The target is the C-terminal domain of a bacterial methylmalonyl-CoA mutase, the part of the enzyme that holds its vitamin B12 cofactor. The site is a patch of helices and loops that includes the target's F18, L48, Y74 and V78... 

Target sequence: METAKKEKVRVLLTRHVFEGHDIGLRTIVNRCRESGIEVIYYPRFKDLNEVVKVAEEEDVGLIGISSSTGAHLYLSEVLISTLKEKGMVMPVIVGGIIPDKDASRLKGLGIAGVFGPGSSPEEVTSFILKLLDGH

The starting binder is a 63-residue minibinder that meets this patch with four strands: MEILKVKKKPASLSNKKDLTMYMVEAIDDDGSIVYFNVFELYDKKTGKYDIYIAEYPEDFDLV

Folding the sequences together gives this model.
């Protein structure tokens, strides 16, 4: 853990196998990497235990989920509960086609940041850095 | 509204929960084609279902 203070910011960015195209998520991944964030990119998870296992094994500080199908509330609820069950404390962000009306509900579930269609890659990257690196 | 096509995508979300997505293509009363998703969340421990309907964007690149 002492060495983690010297390491680059590391995050897991992911989306479910039933989501369609991931062009938006790949753009976020690329922008994060350009800003010095170490990204574990897991684009096709089948269940959220896979996501939590990868996050634990890679020692990430944040999990980001992309959803454009309308599943964001269910995916978020199940991920947050799974993390709590495992005693894992880390921020989760959600991006994609997220209606504005759902942002407060997502935050009520424990989601740290919500990034709908109007959000830029820079906004997401800056948020991650501010949250994990104090910038 | 008349349902034209349904595509089912089942998934296991966790040890306790399954989420099935039904992608629906329908024709509205005015003849326009509409898309929406129906989500079925199943709790394996309780046997209970929760149902949610989400608007589905027409732009395929957003799904």
């Amino acid at each position: 853990m002492e060495t983690a203070k010297k390491e680059k910011v590391r995050v897991l960015l992911t989306r479910h196998v039933f989501e369609g195209h991931d062009i938006g998520l790949r753009t976020i991944v690329n922008r994060c990497r350009e800003s010095g964030i170490e990204v574990i990119y897991y684009p096709r998870f089948k269940d959220l235990n896979e996501v939590v296992k990868v996050a634990e094994e890679e020692d990430v500080g944040l999990i980001g989920i992309s959803s454009s199908t309308g599943a964001h509330l269910y995916l978020s609820e199940v991920l947050i509960s799974t993390l709590k069950e495992k005693g894992m404390v880390m921020p989760v962000i959600v991006g994609g086609i997220i209606p504005d009306k759902d942002a407060s509900r997502l935050k009520g579930l424990g989601i740290a940041g919500v990034f709908g269609p109007g959000s830029s890659p820079e906004e997401v990257t800056s948020f991650i850095l501010k949250l994990l690196d104090g910038h | 509204m008349e349902i034209l096509k349904v595509k089912k995508k089942p998934a296991s979300l966790s040890n306790k929960k399954d989420l099935t997505m039904y992608m629906v293509e329908a024709i509205d009363d005015d003849g326009s084609i509409v898309y929406f998703n129906v989500f079925e969340l199943y709790d394996k421990k309780t046997g209970k279902y929760d149902i949610y309907i989400a608007e589905y964007p027409e732009d395929f690149d957003l799904v």

All structures here are predictions, and the binding outcomes are computed from them, not measured. Each mutant is built on the current lead and compared with it, and every swap is in the binder.

The first mutant is I51→Y, on the fourth strand, where the isoleucine only grazes target Y74. Under this swap, predicted affinity drops sharply. The mutant has no reliable bound structure, so there are no new contacts to read. A large aromatic ring may simply not fit here.

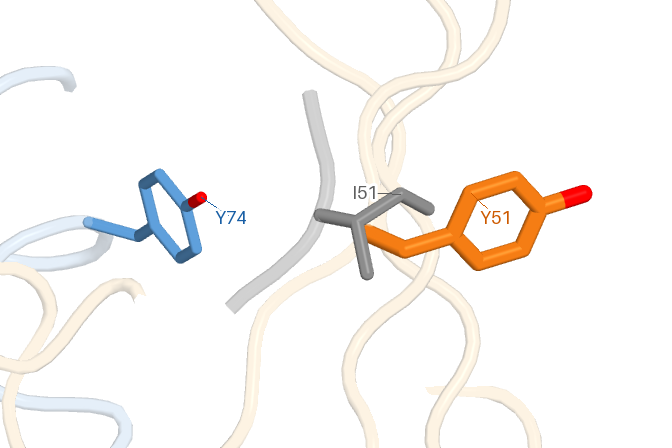
I51→Y near target Y74, overlaid on the earlier pose, with the old side chain gray, the new one orange and target residues blue. Throughout, dashed lines are the polar contacts of just the one model drawn; the text goes by what most predictions agree on, which may be fewer bonds.

I51→T replaces the same isoleucine at the edge of target Y74. The calculations indicate that this favors complex formation, and it becomes the current lead. The backbone of T51 hydrogen-bonds to Y74, while neighboring binder Y52 gains contact with target L73 and a hydrogen bond to target D102. Threonine is smaller than isoleucine and still suits a strand, so it probably lets this stretch settle closer.

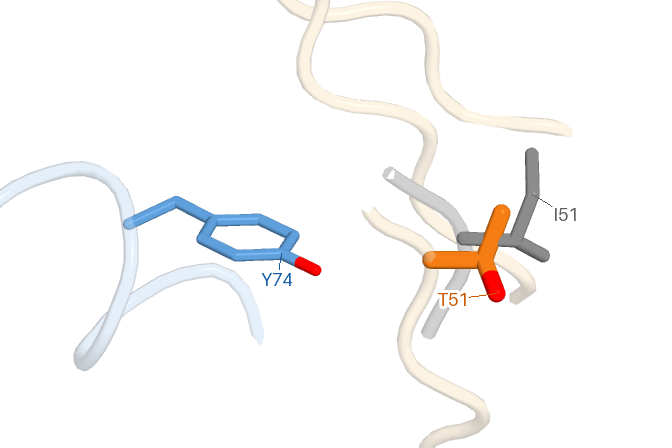
I51→T beside target Y74.

P10→T changes a first-strand proline that just brushes target F18. Swapping in threonine is expected to make a stronger binder, and the swap is kept. T10 hardly reaches F18 either, but binder L13 picks up target H16, while binder N15 loses its hydrogen bond to target N49. The benefit looks indirect: removing proline restores a backbone NH and may let the strand relax.

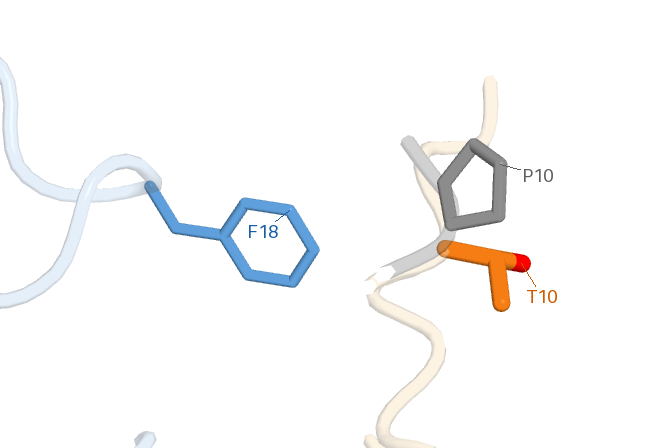
P10→T near target F18.

The next mutant pairs A11→P with Y52→E. A11 rests on target F18, while Y52 lies against target G70, H72, L73 and Y74 and hydrogen-bonds to Y74 and D102. This variant should bind far less tightly than the current lead. P11 touches both H16 and F18, but binder L13 loses H16, and E52 keeps only the Y74 contacts. Glutamate removes a broad ring and brings negative charge near D102, while proline may distort the strand. Either could be responsible.

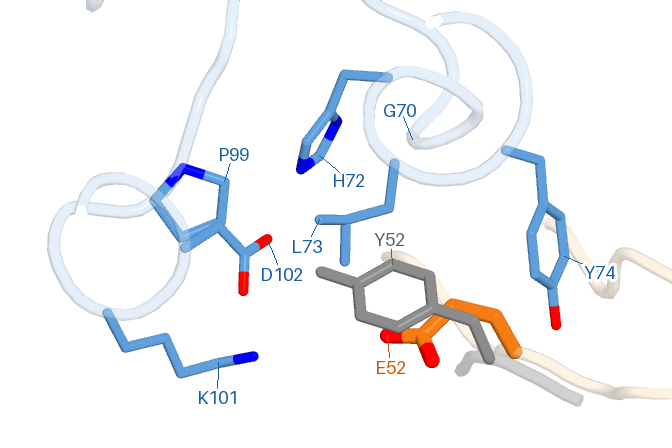
Y52→E among target G70, H72, L73, Y74 and D102.

K9→R alters a first-strand lysine that lies against target F18. Under this swap, modelled affinity holds steady, so the lead keeps its lysine. Arginine preserves the F18 contact and adds a hydrogen bond to the backbone of target V17. That bond brings no clear gain, perhaps because it has to compete with water.

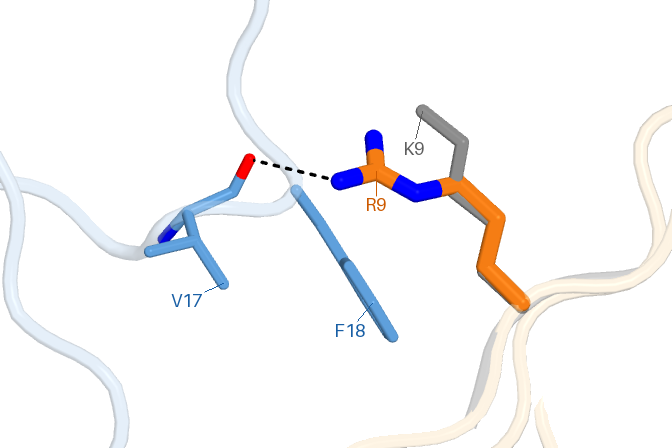
K9→R with target V17 and F18.

Now take L19→M together with A54→M. L19, on the second strand, touches target F18 and Y74, and A54, on the fourth, scarcely reaches target T69 and G70. The calculations favor complex formation with this pair, and both go into the current lead. M19 keeps the leucine's partners and adds target A71, while M54 spreads across T69, G70, I97 and P99. Binder L41 loses target V78. Flexible, nonpolar methionines plausibly fill spare room, though this mutant cannot divide the credit between them.

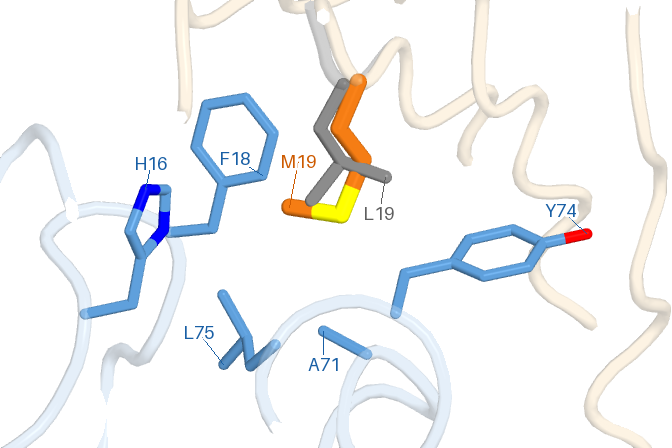
L19→M among target F18, A71 and Y74.

M54→V shortens the methionine that spans target T69, G70, I97 and P99. Swapping in valine is predicted to leave a much weaker binder. V54 reaches only G70, and binder Y52 loses target G70, H72 and D102 too. Since this is a single swap, it shows that M54 matters in the current lead. Valine is nonpolar as well, so the likely requirement is reach, which may also help keep Y52 seated.

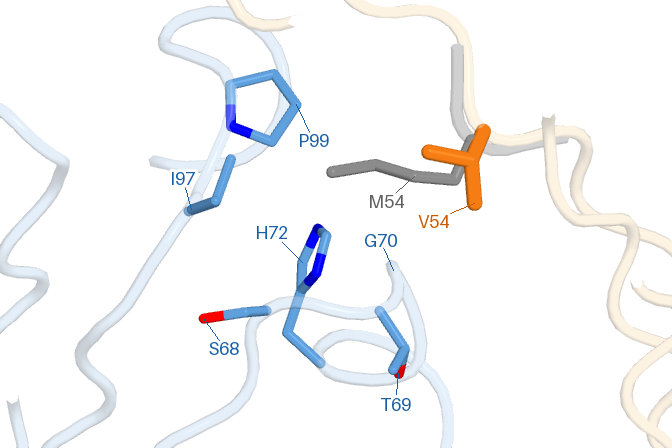
M54→V near target T69, G70, I97 and P99.

Y56→F removes the hydroxyl from a loop tyrosine that hydrogen-bonds to the backbone of target S68 and leans on target I97. This variant should bind about as well as the current lead, and it is not adopted. F56 gives up both contacts and settles against target T69. The new contact may offset the losses, and the hydrogen bond appears dispensable.

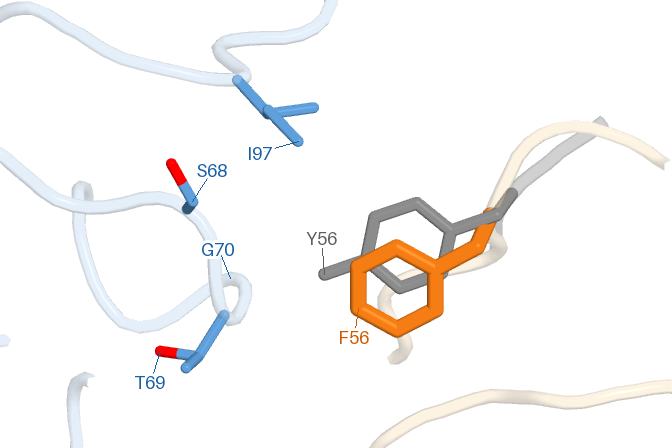
Y56→F near target S68, T69 and I97.

N37→H and F39→H arrive together on the third strand. N37 hydrogen-bonds to the backbone of target T69, and F39 covers target T69, G70, A71 and Y74. Under these swaps, computed affinity goes down. H37 keeps the hydrogen bond and adds some packing with T69. H39 retains all the phenylalanine's partners and bonds to the G70 backbone, while binder M54 loses T69. Burying a polar ring at 39 may cost more than the new bond returns, but the two swaps are not separated here.

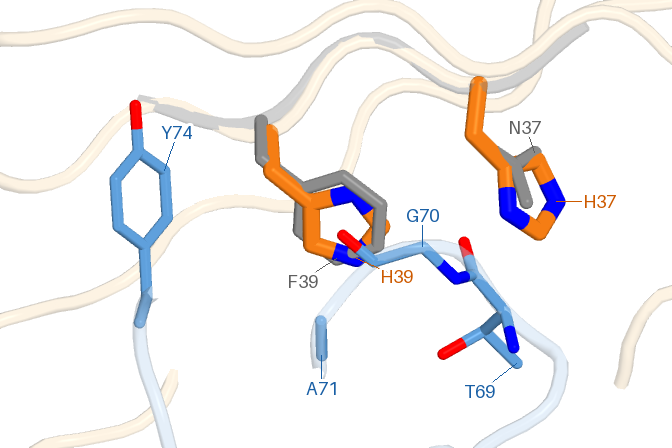
N37→H and F39→H against target T69, G70, A71 and Y74.

Next is S12→P with M23→Q. S12 makes only glancing contact with target K46 and D47, and M23 has no consistent partner on the target. The calculations indicate that the pair is neutral toward complex formation, so neither is kept. P12 stays just as peripheral and Q23 finds no lasting contact, which probably explains the indifference.

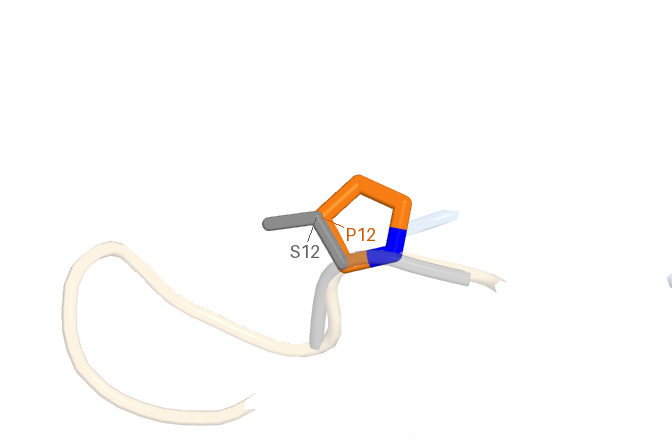
S12→P, with no target residue close enough to draw.

Y52→V and M54→A shrink two fourth-strand residues. Y52 contacts target G70, H72, L73, Y74 and D102, with hydrogen bonds to the last two, and M54 covers target T69, G70, I97 and P99. Swapping in both is expected to weaken binding greatly. V52 holds on to Y74 alone, without the hydrogen bonds, and A54 is left skimming T69 and G70. The small side chains presumably leave much of this surface uncovered, though their separate costs are unknown.

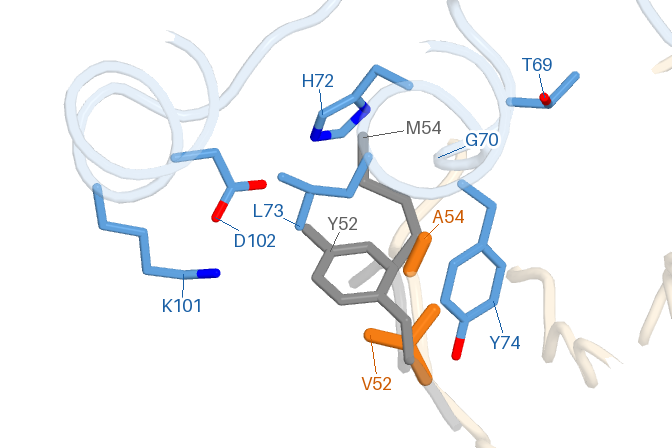
Y52→V and M54→A near target T69, G70, H72, L73, Y74 and D102.

T10→A with S12→H changes two first-strand residues, one lightly touching target F18 and the other target K46 and D47. This variant should bind about as tightly as the current lead, which stays unchanged. Both new side chains remain at the fringe. Alanine's apparent adequacy at 10 fits the idea that the earlier gain came from losing proline, with threonine itself adding little.

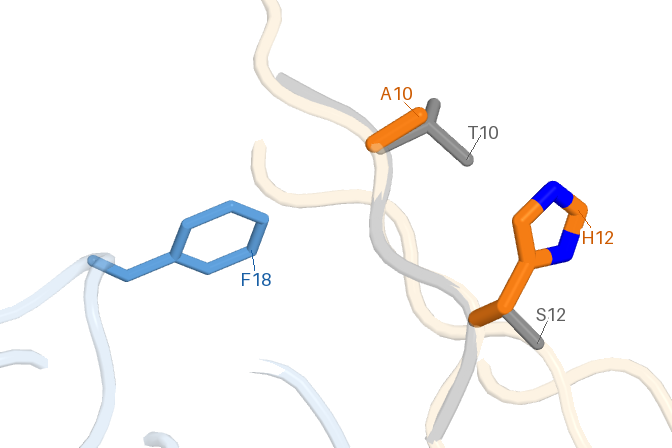
T10→A and S12→H, with target F18.

K9→F and A11→L replace two first-strand residues that both contact target F18. Under this pair, predicted affinity falls steeply. F9 has no stable contact with the target, L11 touches H16 and F18, and binder L13 loses target H16 and L48. One reading is that leucine takes up too much room at 11 and pushes L13 out of place, although F9 could contribute too.

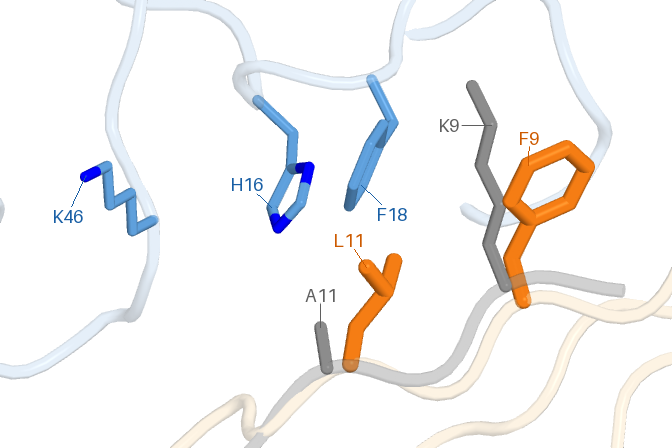
K9→F and A11→L near target H16, F18 and K46.

K9→L alone again replaces the lysine lying on target F18. The calculations show essentially no effect on complex formation, and the lysine stays. L9 keeps the F18 contact. With lysine, arginine and leucine performing alike, the position seems to need only an aliphatic stretch to lay against the ring, with or without a charge.

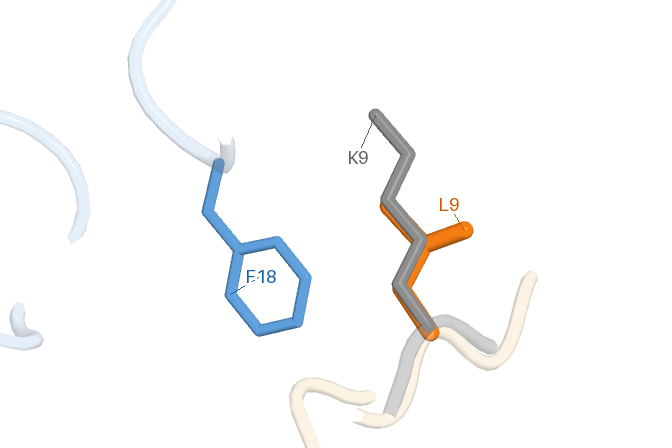
K9→L beside target F18.

L13→Q changes a first-strand leucine nestled among target H16, L48, L75 and V78, whose backbone also hydrogen-bonds to the L48 backbone. Swapping in glutamine is predicted to give a far weaker binder. The pose shifts, and Q13 bonds to the backbone of target K46 and L48 in place of the nonpolar contacts. Binder S14 gains hydrogen bonds to target D47, and binder K16 takes over target V78 from K17. Binder K17 also loses its salt bridge to target E77, and binder F39 loses target Y74. The new polar bonds apparently cannot replace a leucine buried in a greasy pocket.

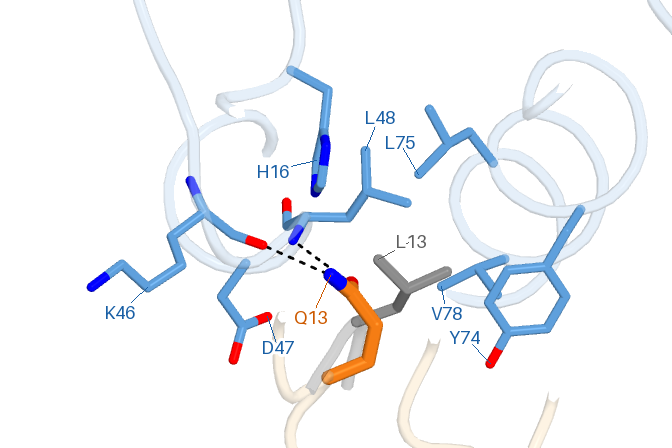
L13→Q among target H16, K46, L48, L75 and V78.

L13→A comes with F60→L. L13 fills that same pocket of target H16, L48, L75 and V78, whereas F60 sits in a loop without regular target contact. This variant should bind much less tightly than the current lead. No dependable bound structure emerges. An emptied pocket is the likelier cause given the glutamine result, but an effect of L60 on the binder's fold cannot be excluded.

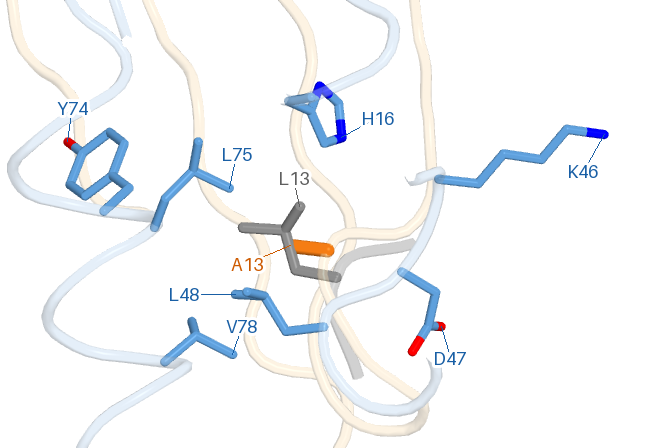
L13→A with target H16, L48, L75 and V78.

N37→H returns, this time with F60→Y. N37 hydrogen-bonds to the backbone of target T69, and F60 stays mostly clear of the target. Under these swaps, modelled affinity is about unchanged, so neither is kept. H37 preserves the bond and also rests against T69, while Y60 finds no steady partner. Since histidine is tolerated at 37 here, F39→H is the probable source of the earlier loss.

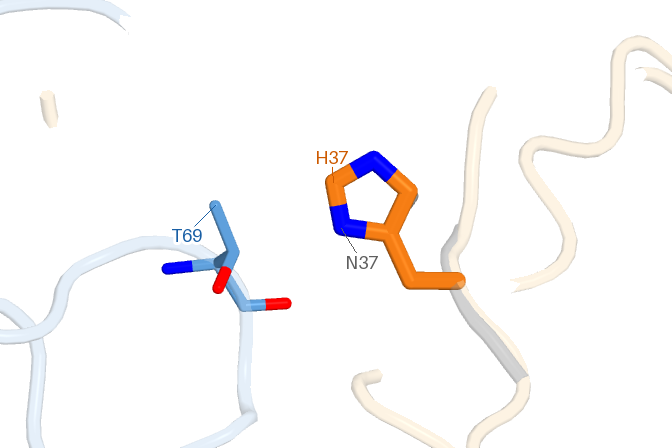
N37→H beside target T69.

The best design overall carries P10→T, L19→M, I51→T and A54→M. It has a confidently modelled interface and is predicted to bind far better than the start: MEILKVKKKTASLSNKKDMTMYMVEAIDDDGSIVYFNVFELYDKKTGKYDTYIMEYPEDFDLV

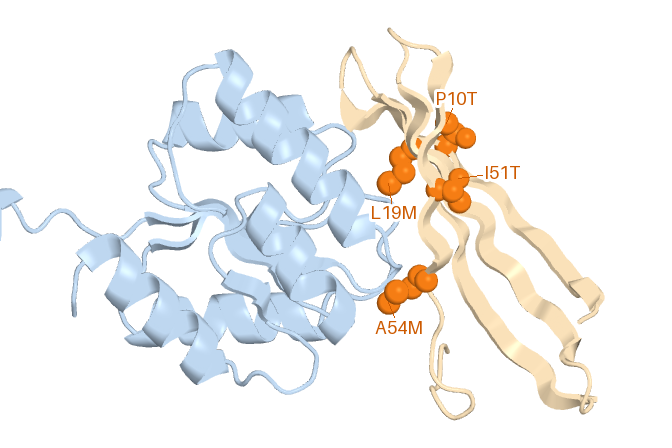
The final complex, target pale blue and binder pale orange, with side chains that differ from the start as orange spheres.

The predictions favor a binder that fills this target's nonpolar surfaces with well-sized side chains. Binder position 13 wants a hydrophobic residue like leucine in the pocket of target H16, L48, L75 and V78. Position 54 wants methionine's reach to target I97 and P99, and tyrosine at 52 looks valuable for covering target G70, H72, L73 and Y74 while bonding to D102. Around target Y74, the models favor a small threonine at binder 51 and probably a nonpolar ring at 39. Methionine suits 19, though it was never tested alone.

Target F18 takes an aliphatic chain at binder 9, with alanine the safest choice at 11, and binder positions 12, 23, 37, 56 and 60 tolerate at least some change. The predictions argue against proline at 10, a bulky ring at 51, a polar or tiny residue at 13, and shortening 52 or 54. They give little reward for extra hydrogen bonds, especially those gained at the expense of nonpolar contact.